# Side-chain substitutions in a minibinder against a Micrococcales polyketide cyclase family protein

The target was a polyketide cyclase/dehydrase/lipid transport protein from Micrococcales.

Target sequence, possibly a single domain: MKFPRPTAARINVSGDAAPDIVWQRYITPATWSSWSPQIRSVDYPHRTIRAGTAGMVHAIGGVRVPFRIEQVDPDERRWVWAVKPLGLSMRLVHTVEDQAAGSRTGLEVSGPPLVVHGYALASAVALHRLVRR

Starting binder sequence: DEEKEFLKSTAKFLVKLYKEAGMEASYEVKKVGDNIIVILSLTYREGDETLRAAKVAVWRDGDLIDAKMYLEVN

Backbone model:
Amino acid sequence: MKFPRPTAARINVSGDAAPDIVWQRYITPATWSSWSPQIRSVDYPHRTIRAGTAGMVHAIGGVRVPFRIEQVDPDERRWVWAVKPLGLSMRLVHTVEDQAAGSRTGLEVSGPPLVVHGYALASAVALHRLVRR
Amino acid sequence: DEEKEFLKSTAKFLVKLYKEAGMEASYEVKKVGDNIIVILSLTYREGDETLRAAKVAVWRDGDLIDAKMYLEVN
């Protein structure tokens, strides 16, 4: 059976960090560079993310990525943001689920096909680091 | 072939970014019949762990028709 032609890429990674710890890492932009090797720094006006706000990721390679936070749902541990690396529009949906000994994180990335799949591949590293104690 | 060269340039750029992020990385782009196959590979080492990941994507007539990721942590 052939894969359908995707406009999105999905990845899930499990690890031993508690779900509340993973969630705090996700919602605190100042800490993103500590677990995501793609991020050098983040310009953002609040300590934790809030729906309807915007910021700038300073990524590797000198790439500046403007972003807008679309949704933050602490009860579901789900958040959504839109990003524009190099003018390309991408939308990212992040989740954290409880597991017996830790957490399972999910990411769905929508956007231009090769970029989305390239991002999803690099995300494996970031998510692995995110979910480890 | 303009499509193959575009995909190759994009893959090369992605690999450059992966390397700047501290990963080992490579790409391969090859045409097999009417399909263009793009393979992106990375390896990331931290402490005693090694993470290996690969994405295989297939293009035909300008469309992405298949994509698969392989992930292994040792």

All structures and binding outcomes described here were predicted by computer, and none was measured in an experiment.

## The binder's helix and sheet around target L121 and V125

Round 1 tried Y18N+Y44I, which scored far below the starting design. In the binder's helix, Y18 had hydrogen-bonded to the backbone of target G118 and rested against L121 and A122. Binder Y44, on strand 2, had covered target V125 and R129. With both rings gone, the binder could not be placed reliably. Lost packing was a plausible cause, though neither substitution was tested alone.

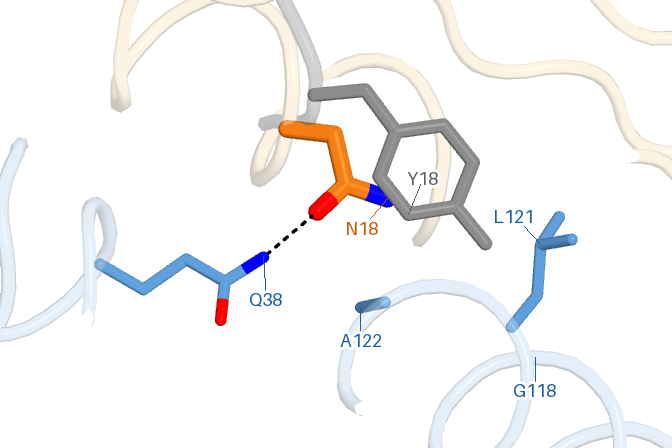
Y18N, with the old side chain in gray, the new one in orange and target Q38, G118, L121 and A122 in blue. The close-ups each come from a single predicted structure, whose polar contacts are dashed; the text follows the consensus of the predictions, so the two can differ.

In round 2, L51K+A53I sent computed binding sharply down. On binder strand 3, L51 had lain against target V125 and H128, and A53 against target L121. The variant had no dependable bound arrangement, perhaps because lysine brought charge to a largely nonpolar contact or because isoleucine needed more room than alanine.

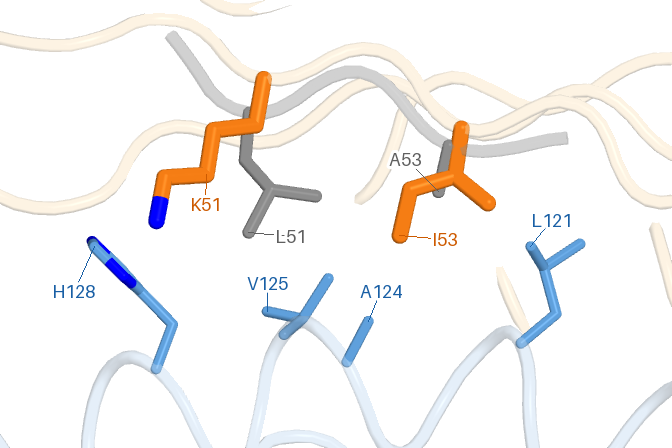
L51K+A53I laid onto the earlier pose, with target L121, A124, V125 and H128.

Round 3, E20D+M23E, was predicted to be severely damaging. Binder E20 had reached from the helix to hydrogen-bond with the backbone of target G61, while the binder's loop residue M23 had touched target V125. No convincing complex emerged. Aspartate may have been too short for that bond, and glutamate was probably a poor neighbor for valine.

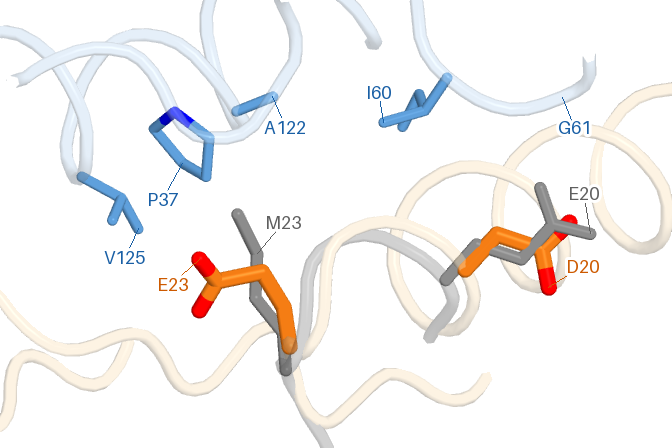
E20D+M23E laid onto the earlier pose, near target G61, A122 and V125.

Y44D+L71E, in round 4, was predicted to be tolerated, with little change either way. Binder D44 kept the contact with target V125 and formed a salt bridge with R129. On strand 4, binder position 71 exchanged packing against target A124 for a hydrogen bond to H128. Binder E49 lost its own bond to that histidine, while binder E46 gained packing against target R129 and a salt bridge with R132. These basic target residues apparently accommodated extra acids without net benefit, and the pair was not kept.

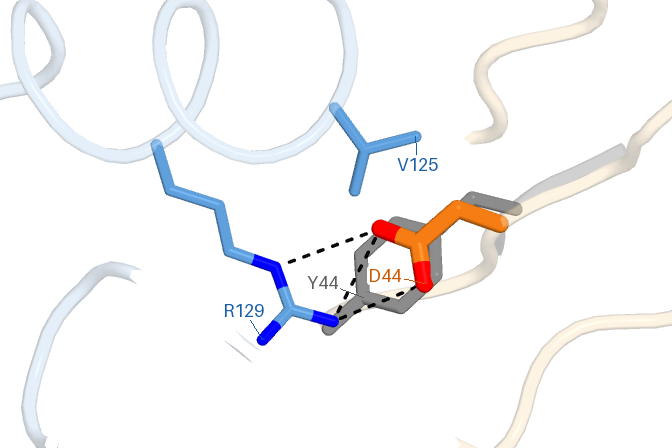
Y44D beside target V125 and R129.

Round 5 introduced L40V+L51I and scored below the starting design. On strand 2, binder V40 met target L121, which the leucine had only grazed, and binder I51 retained target V125 and H128. In the binder's helix, F6 gained target L114 while F13 lost target L86. The β-branched side chains may have shifted how the binder sat, but the local contacts did not explain the decline.

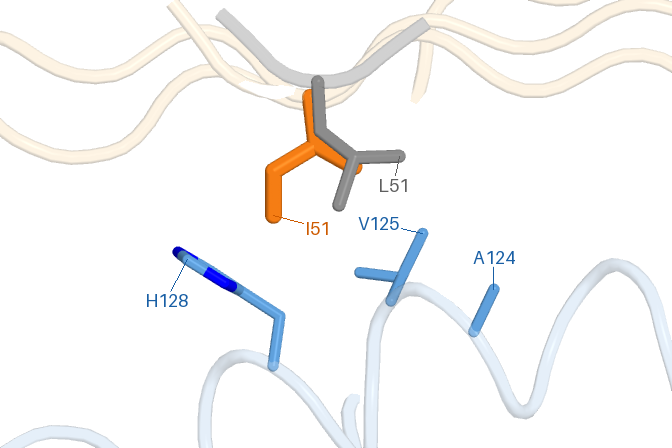
L51I beside target A124, V125 and H128.

## The surface around target H117 and L121

With M69Y alone in round 6, computed binding went far down. Binder M69, on strand 4, had fitted among target I11, A120 and L121, and the tyrosine variant had no reliable placement. A flexible, nonpolar chain probably suited this space better than a rigid ring tipped with a hydroxyl.

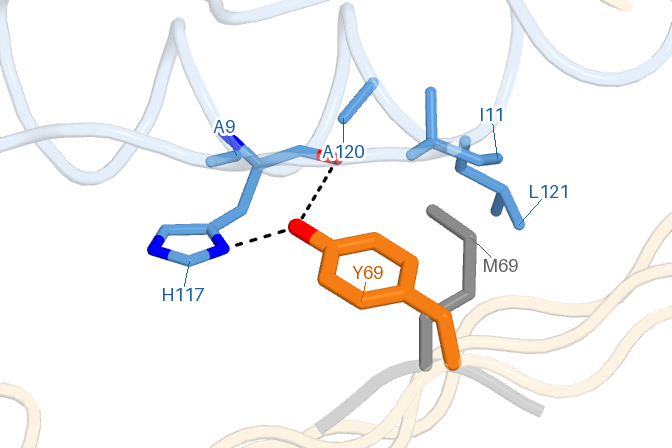
M69Y among target A9, I11, H117, A120 and L121.

Round 7 tested K55V, which scored above the starting design and became the running best. On strand 3, binder K55 had hydrogen-bonded to target H117 and leaned on both H117 and L121. Valine kept only the packing against H117. Elsewhere, binder V38 and L40 gained target L114 and binder F6 gained target M1, although binder M69 lost target I11. Removing a long, charged side chain may have let the nonpolar surfaces settle together, outweighing the lost hydrogen bond.

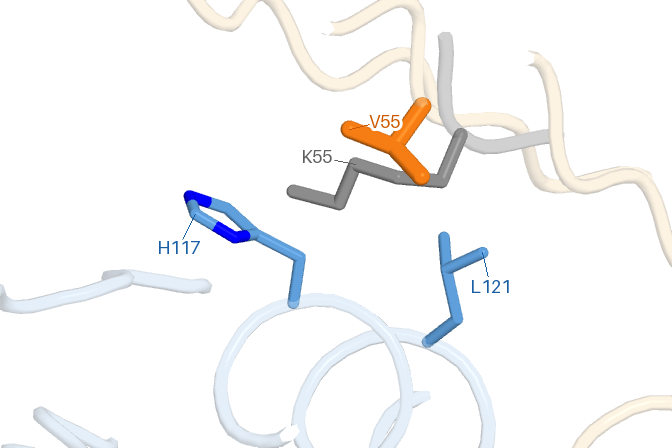
K55V beside target H117 and L121.

## The target's I60 loop and neighboring helix

In round 8, A21H+L64K was predicted to be highly damaging. Binder A21, in the helix, had sat against target I60, and binder L64, on strand 4, against target P113. The variant gave no trustworthy complex. Histidine could have crowded the first site, or lysine could have spoiled the nonpolar contact at the second.

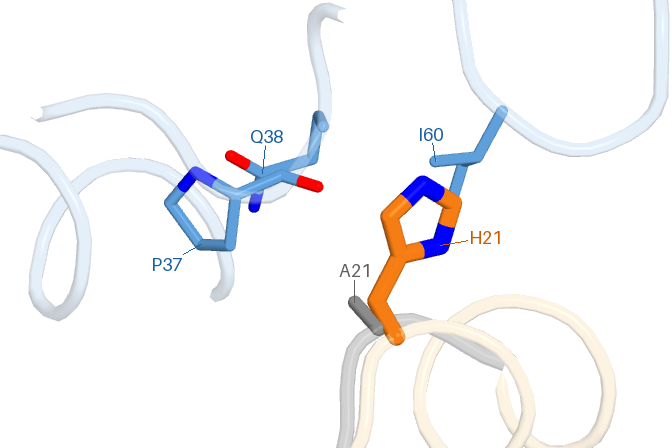
A21H laid onto the earlier pose, with target P37, Q38 and I60.

L42F+A54G scored far below the running best in round 9. On strand 2, binder F42 kept leucine's contact with target L121 and added A122, while binder position 54, on strand 3, still only brushed L121. Binder L17 and M69 picked up target L86 and H117, respectively, but binder M23 lost target V125. The added contacts evidently did not make a better fit. The ring may have displaced M23, or glycine may have loosened the strand.

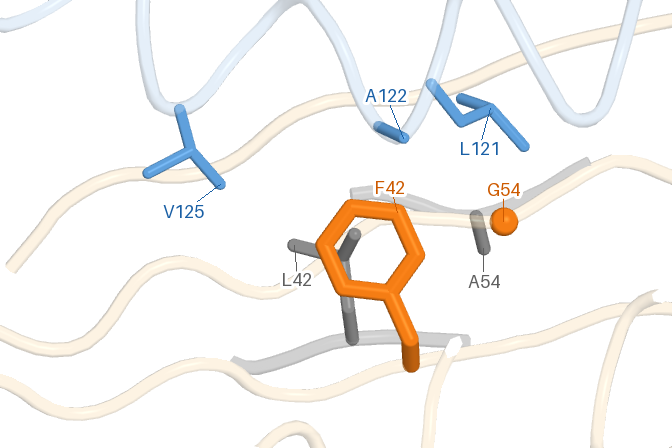
L42F+A54G with target L121, A122 and V125.

Round 10 combined A21F+L40H, and computed binding dropped steeply. Binder A21 had touched target I60, binder L40 had touched target L114, and the new design could not be positioned with confidence. As in round 8, a ring at position 21 may have been too bulky, although placing a polar histidine near L114 offered another explanation.

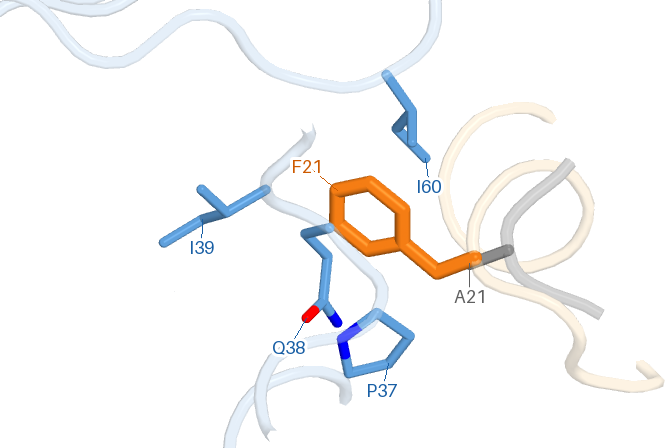
A21F laid onto the earlier pose, with target P37, Q38, I39 and I60.

## The basic patch at target H128, R129 and R132

E49S+A53V, in round 11, was predicted to be damaging. On strand 3, binder E49 had formed a hydrogen bond with target H128 and a salt bridge with R132, whereas serine scarcely reached R132. Binder V53 kept target L121 and added A124, but binder L40 lost target L114. The extra packing seemingly did not repay the missing polar contacts, and valine may itself have been too large.

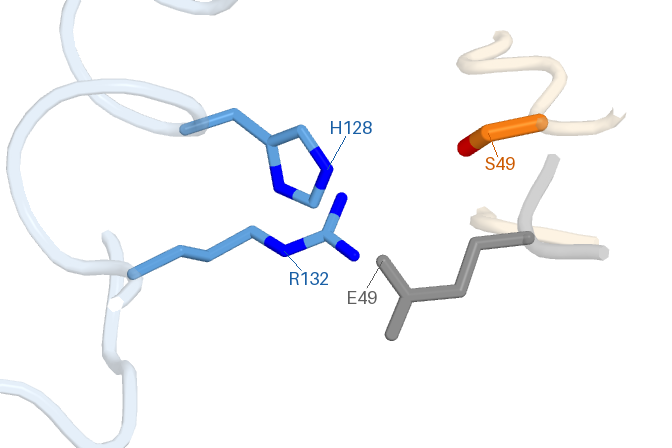
E49S beside target H128 and R132.

Round 12 brought D63E+V73I, and computed binding went up, so both strand 4 substitutions joined K55V in the running best. Binder I73 lay against target H128, as valine had. Binder D63 had skimmed target K2 and R5, E63 found no consistent partner in this comparison, and binder F6 lost target M1. Isoleucine may have covered the histidine more fully, but the contacts did not establish the source of the gain.

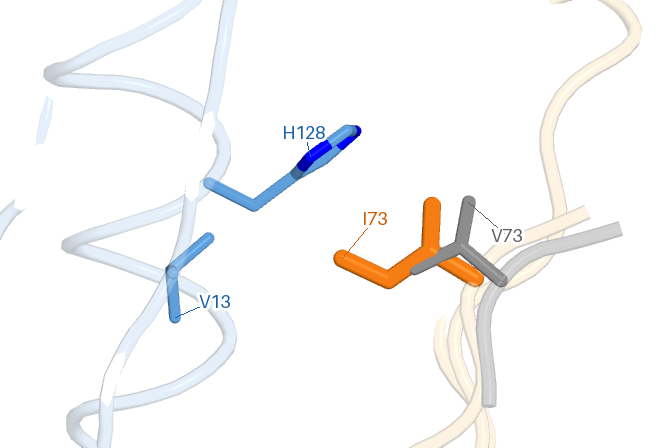
V73I beside target V13 and H128.

In round 13, Y44N+A54I scored far below the running best. Binder Y44 had packed against target V125 and R129 and hydrogen-bonded to the arginine, while binder A54 had hardly met target L121. No reliable binding mode remained. Since aspartate had been tolerated at position 44 in round 4, ring loss alone was an incomplete explanation. Asparagine lacked the charge that may have compensated there, and I54 could also have disturbed the binder.

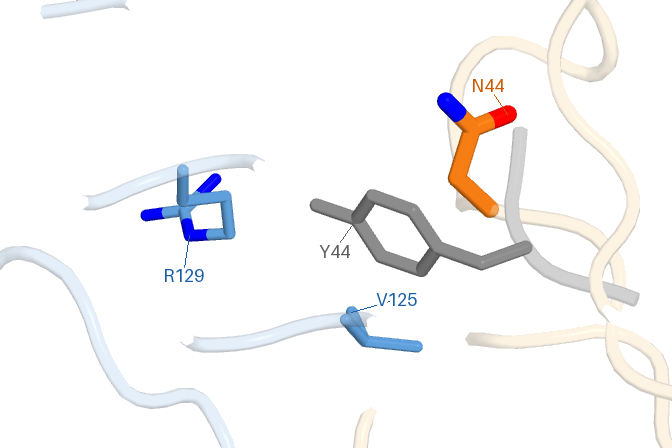
Y44N laid onto the earlier pose, with target V125 and R129.

Round 14, E49R+E63M, drove computed binding far down. Binder R49 put a positive charge close to target R132, replacing the salt bridge there and the hydrogen bond to target H128. Binder M63 found a contact with target P4, while binder L14 lost target G118. Charge repulsion was the likeliest cause, consistent with the smaller decline when the acid was merely removed in round 11, though both rounds carried a second substitution.

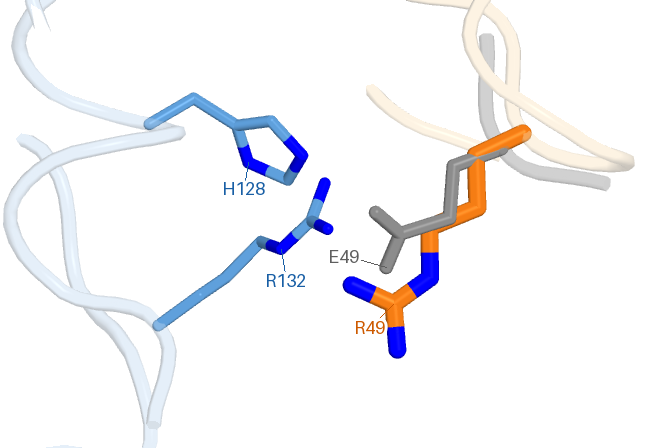
E49R beside target H128 and R132.

## The target's P113 to G118 stretch and N-terminus

L7R+Y18R was predicted to be strongly damaging in round 15. In the binder's helix, L7 had made only glancing contact with target L114, while Y18 had rested on target G118 and A122 and hydrogen-bonded to the G118 backbone. The variant had no credible docked position. Burying arginine against these small, uncharged residues was probably costly, although R7 may have contributed.

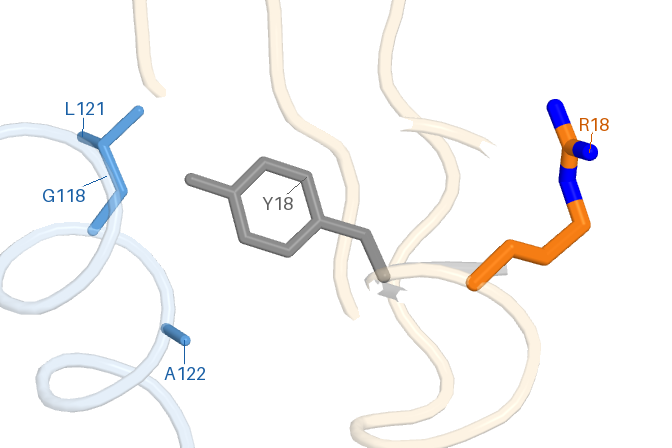
Y18R laid onto the earlier pose, with target G118, L121 and A122.

Round 16 tried Y18M+W59F, which was predicted to be advantageous and was carried forward. Binder M18 gave up the backbone hydrogen bond and nestled against target G118 and L121. On strand 3, binder F59 kept target P113 but released L114. Binder L14 moved from target G118 to L114 and V115, binder M23 gained target A122, and binder Y44 lost its hydrogen bond to target R129. Alongside the asparagine and arginine variants, this suggested that nonpolar packing mattered more than hydrogen bonding at position 18. The share owed to W59F remained unknown.

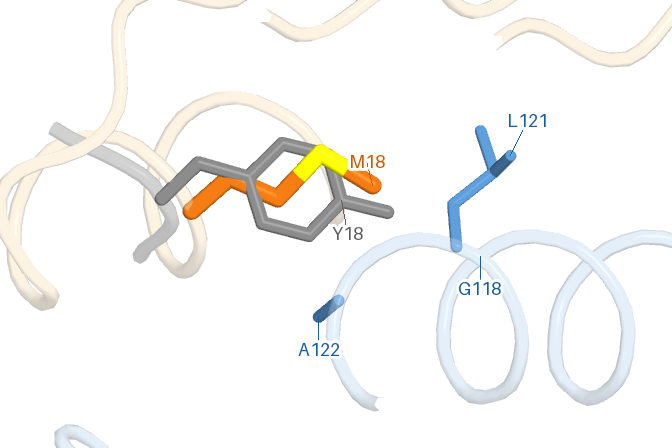
Y18M beside target G118, L121 and A122.

In round 17, G62L scored about level with the running best and was not kept. The glycine, in a binder loop, had lightly brushed target K2 and P4, and leucine reached target M1. A contact with a possibly mobile chain end may have been worth little.

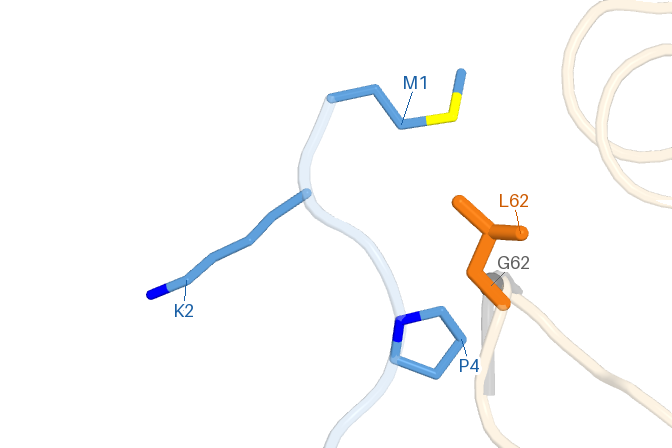
G62L beside target M1, K2 and P4.

## The interface as a whole

The best design came from round 16 and carried Y18M+K55V+W59F+D63E+V73I. It scored far above the start, and its interface was predicted with confidence. In this final model, binder E63 touched target R5 and hydrogen-bonded to its backbone, a contact that had not been steady earlier.

Final binder sequence: DEEKEFLKSTAKFLVKLMKEAGMEASYEVKKVGDNIIVILSLTYREGDETLRAAVVAVFRDGELIDAKMYLEIN

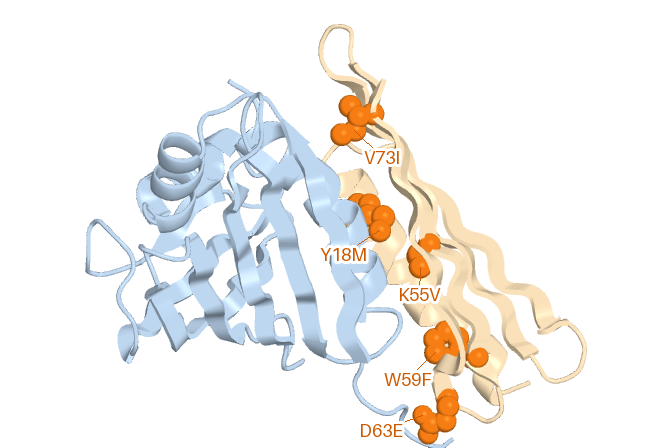
The final complex, with the target in pale blue, the binder in pale orange and the side chains that differ from the start as orange spheres.

The predictions favored a close-fitting nonpolar surface along target P113 to V125. Binder M18, L42, A53 and M69 surrounded target L121, while binder M23, Y44 and L51 covered target V125. Binder T10, L14, V38 and L40 met target L114, and binder V55, F59, L64 and A67 lined target P113 and H117. The clearest preferences, each isolated by a single substitution, were valine over lysine at binder position 55 and methionine over tyrosine at 69. Near target H128, R129 and R132, the predictions favored acids at binder positions 46 and 49, with nonpolar I73 against the histidine.

The paired substitutions suggested, less certainly, what to avoid in the binder: charged or strongly polar side chains at 18, 23, 40, 51 and 64, added bulk at 21, 42 and 53, glycine or isoleucine in place of A54, and a positive charge at 49 facing target R132.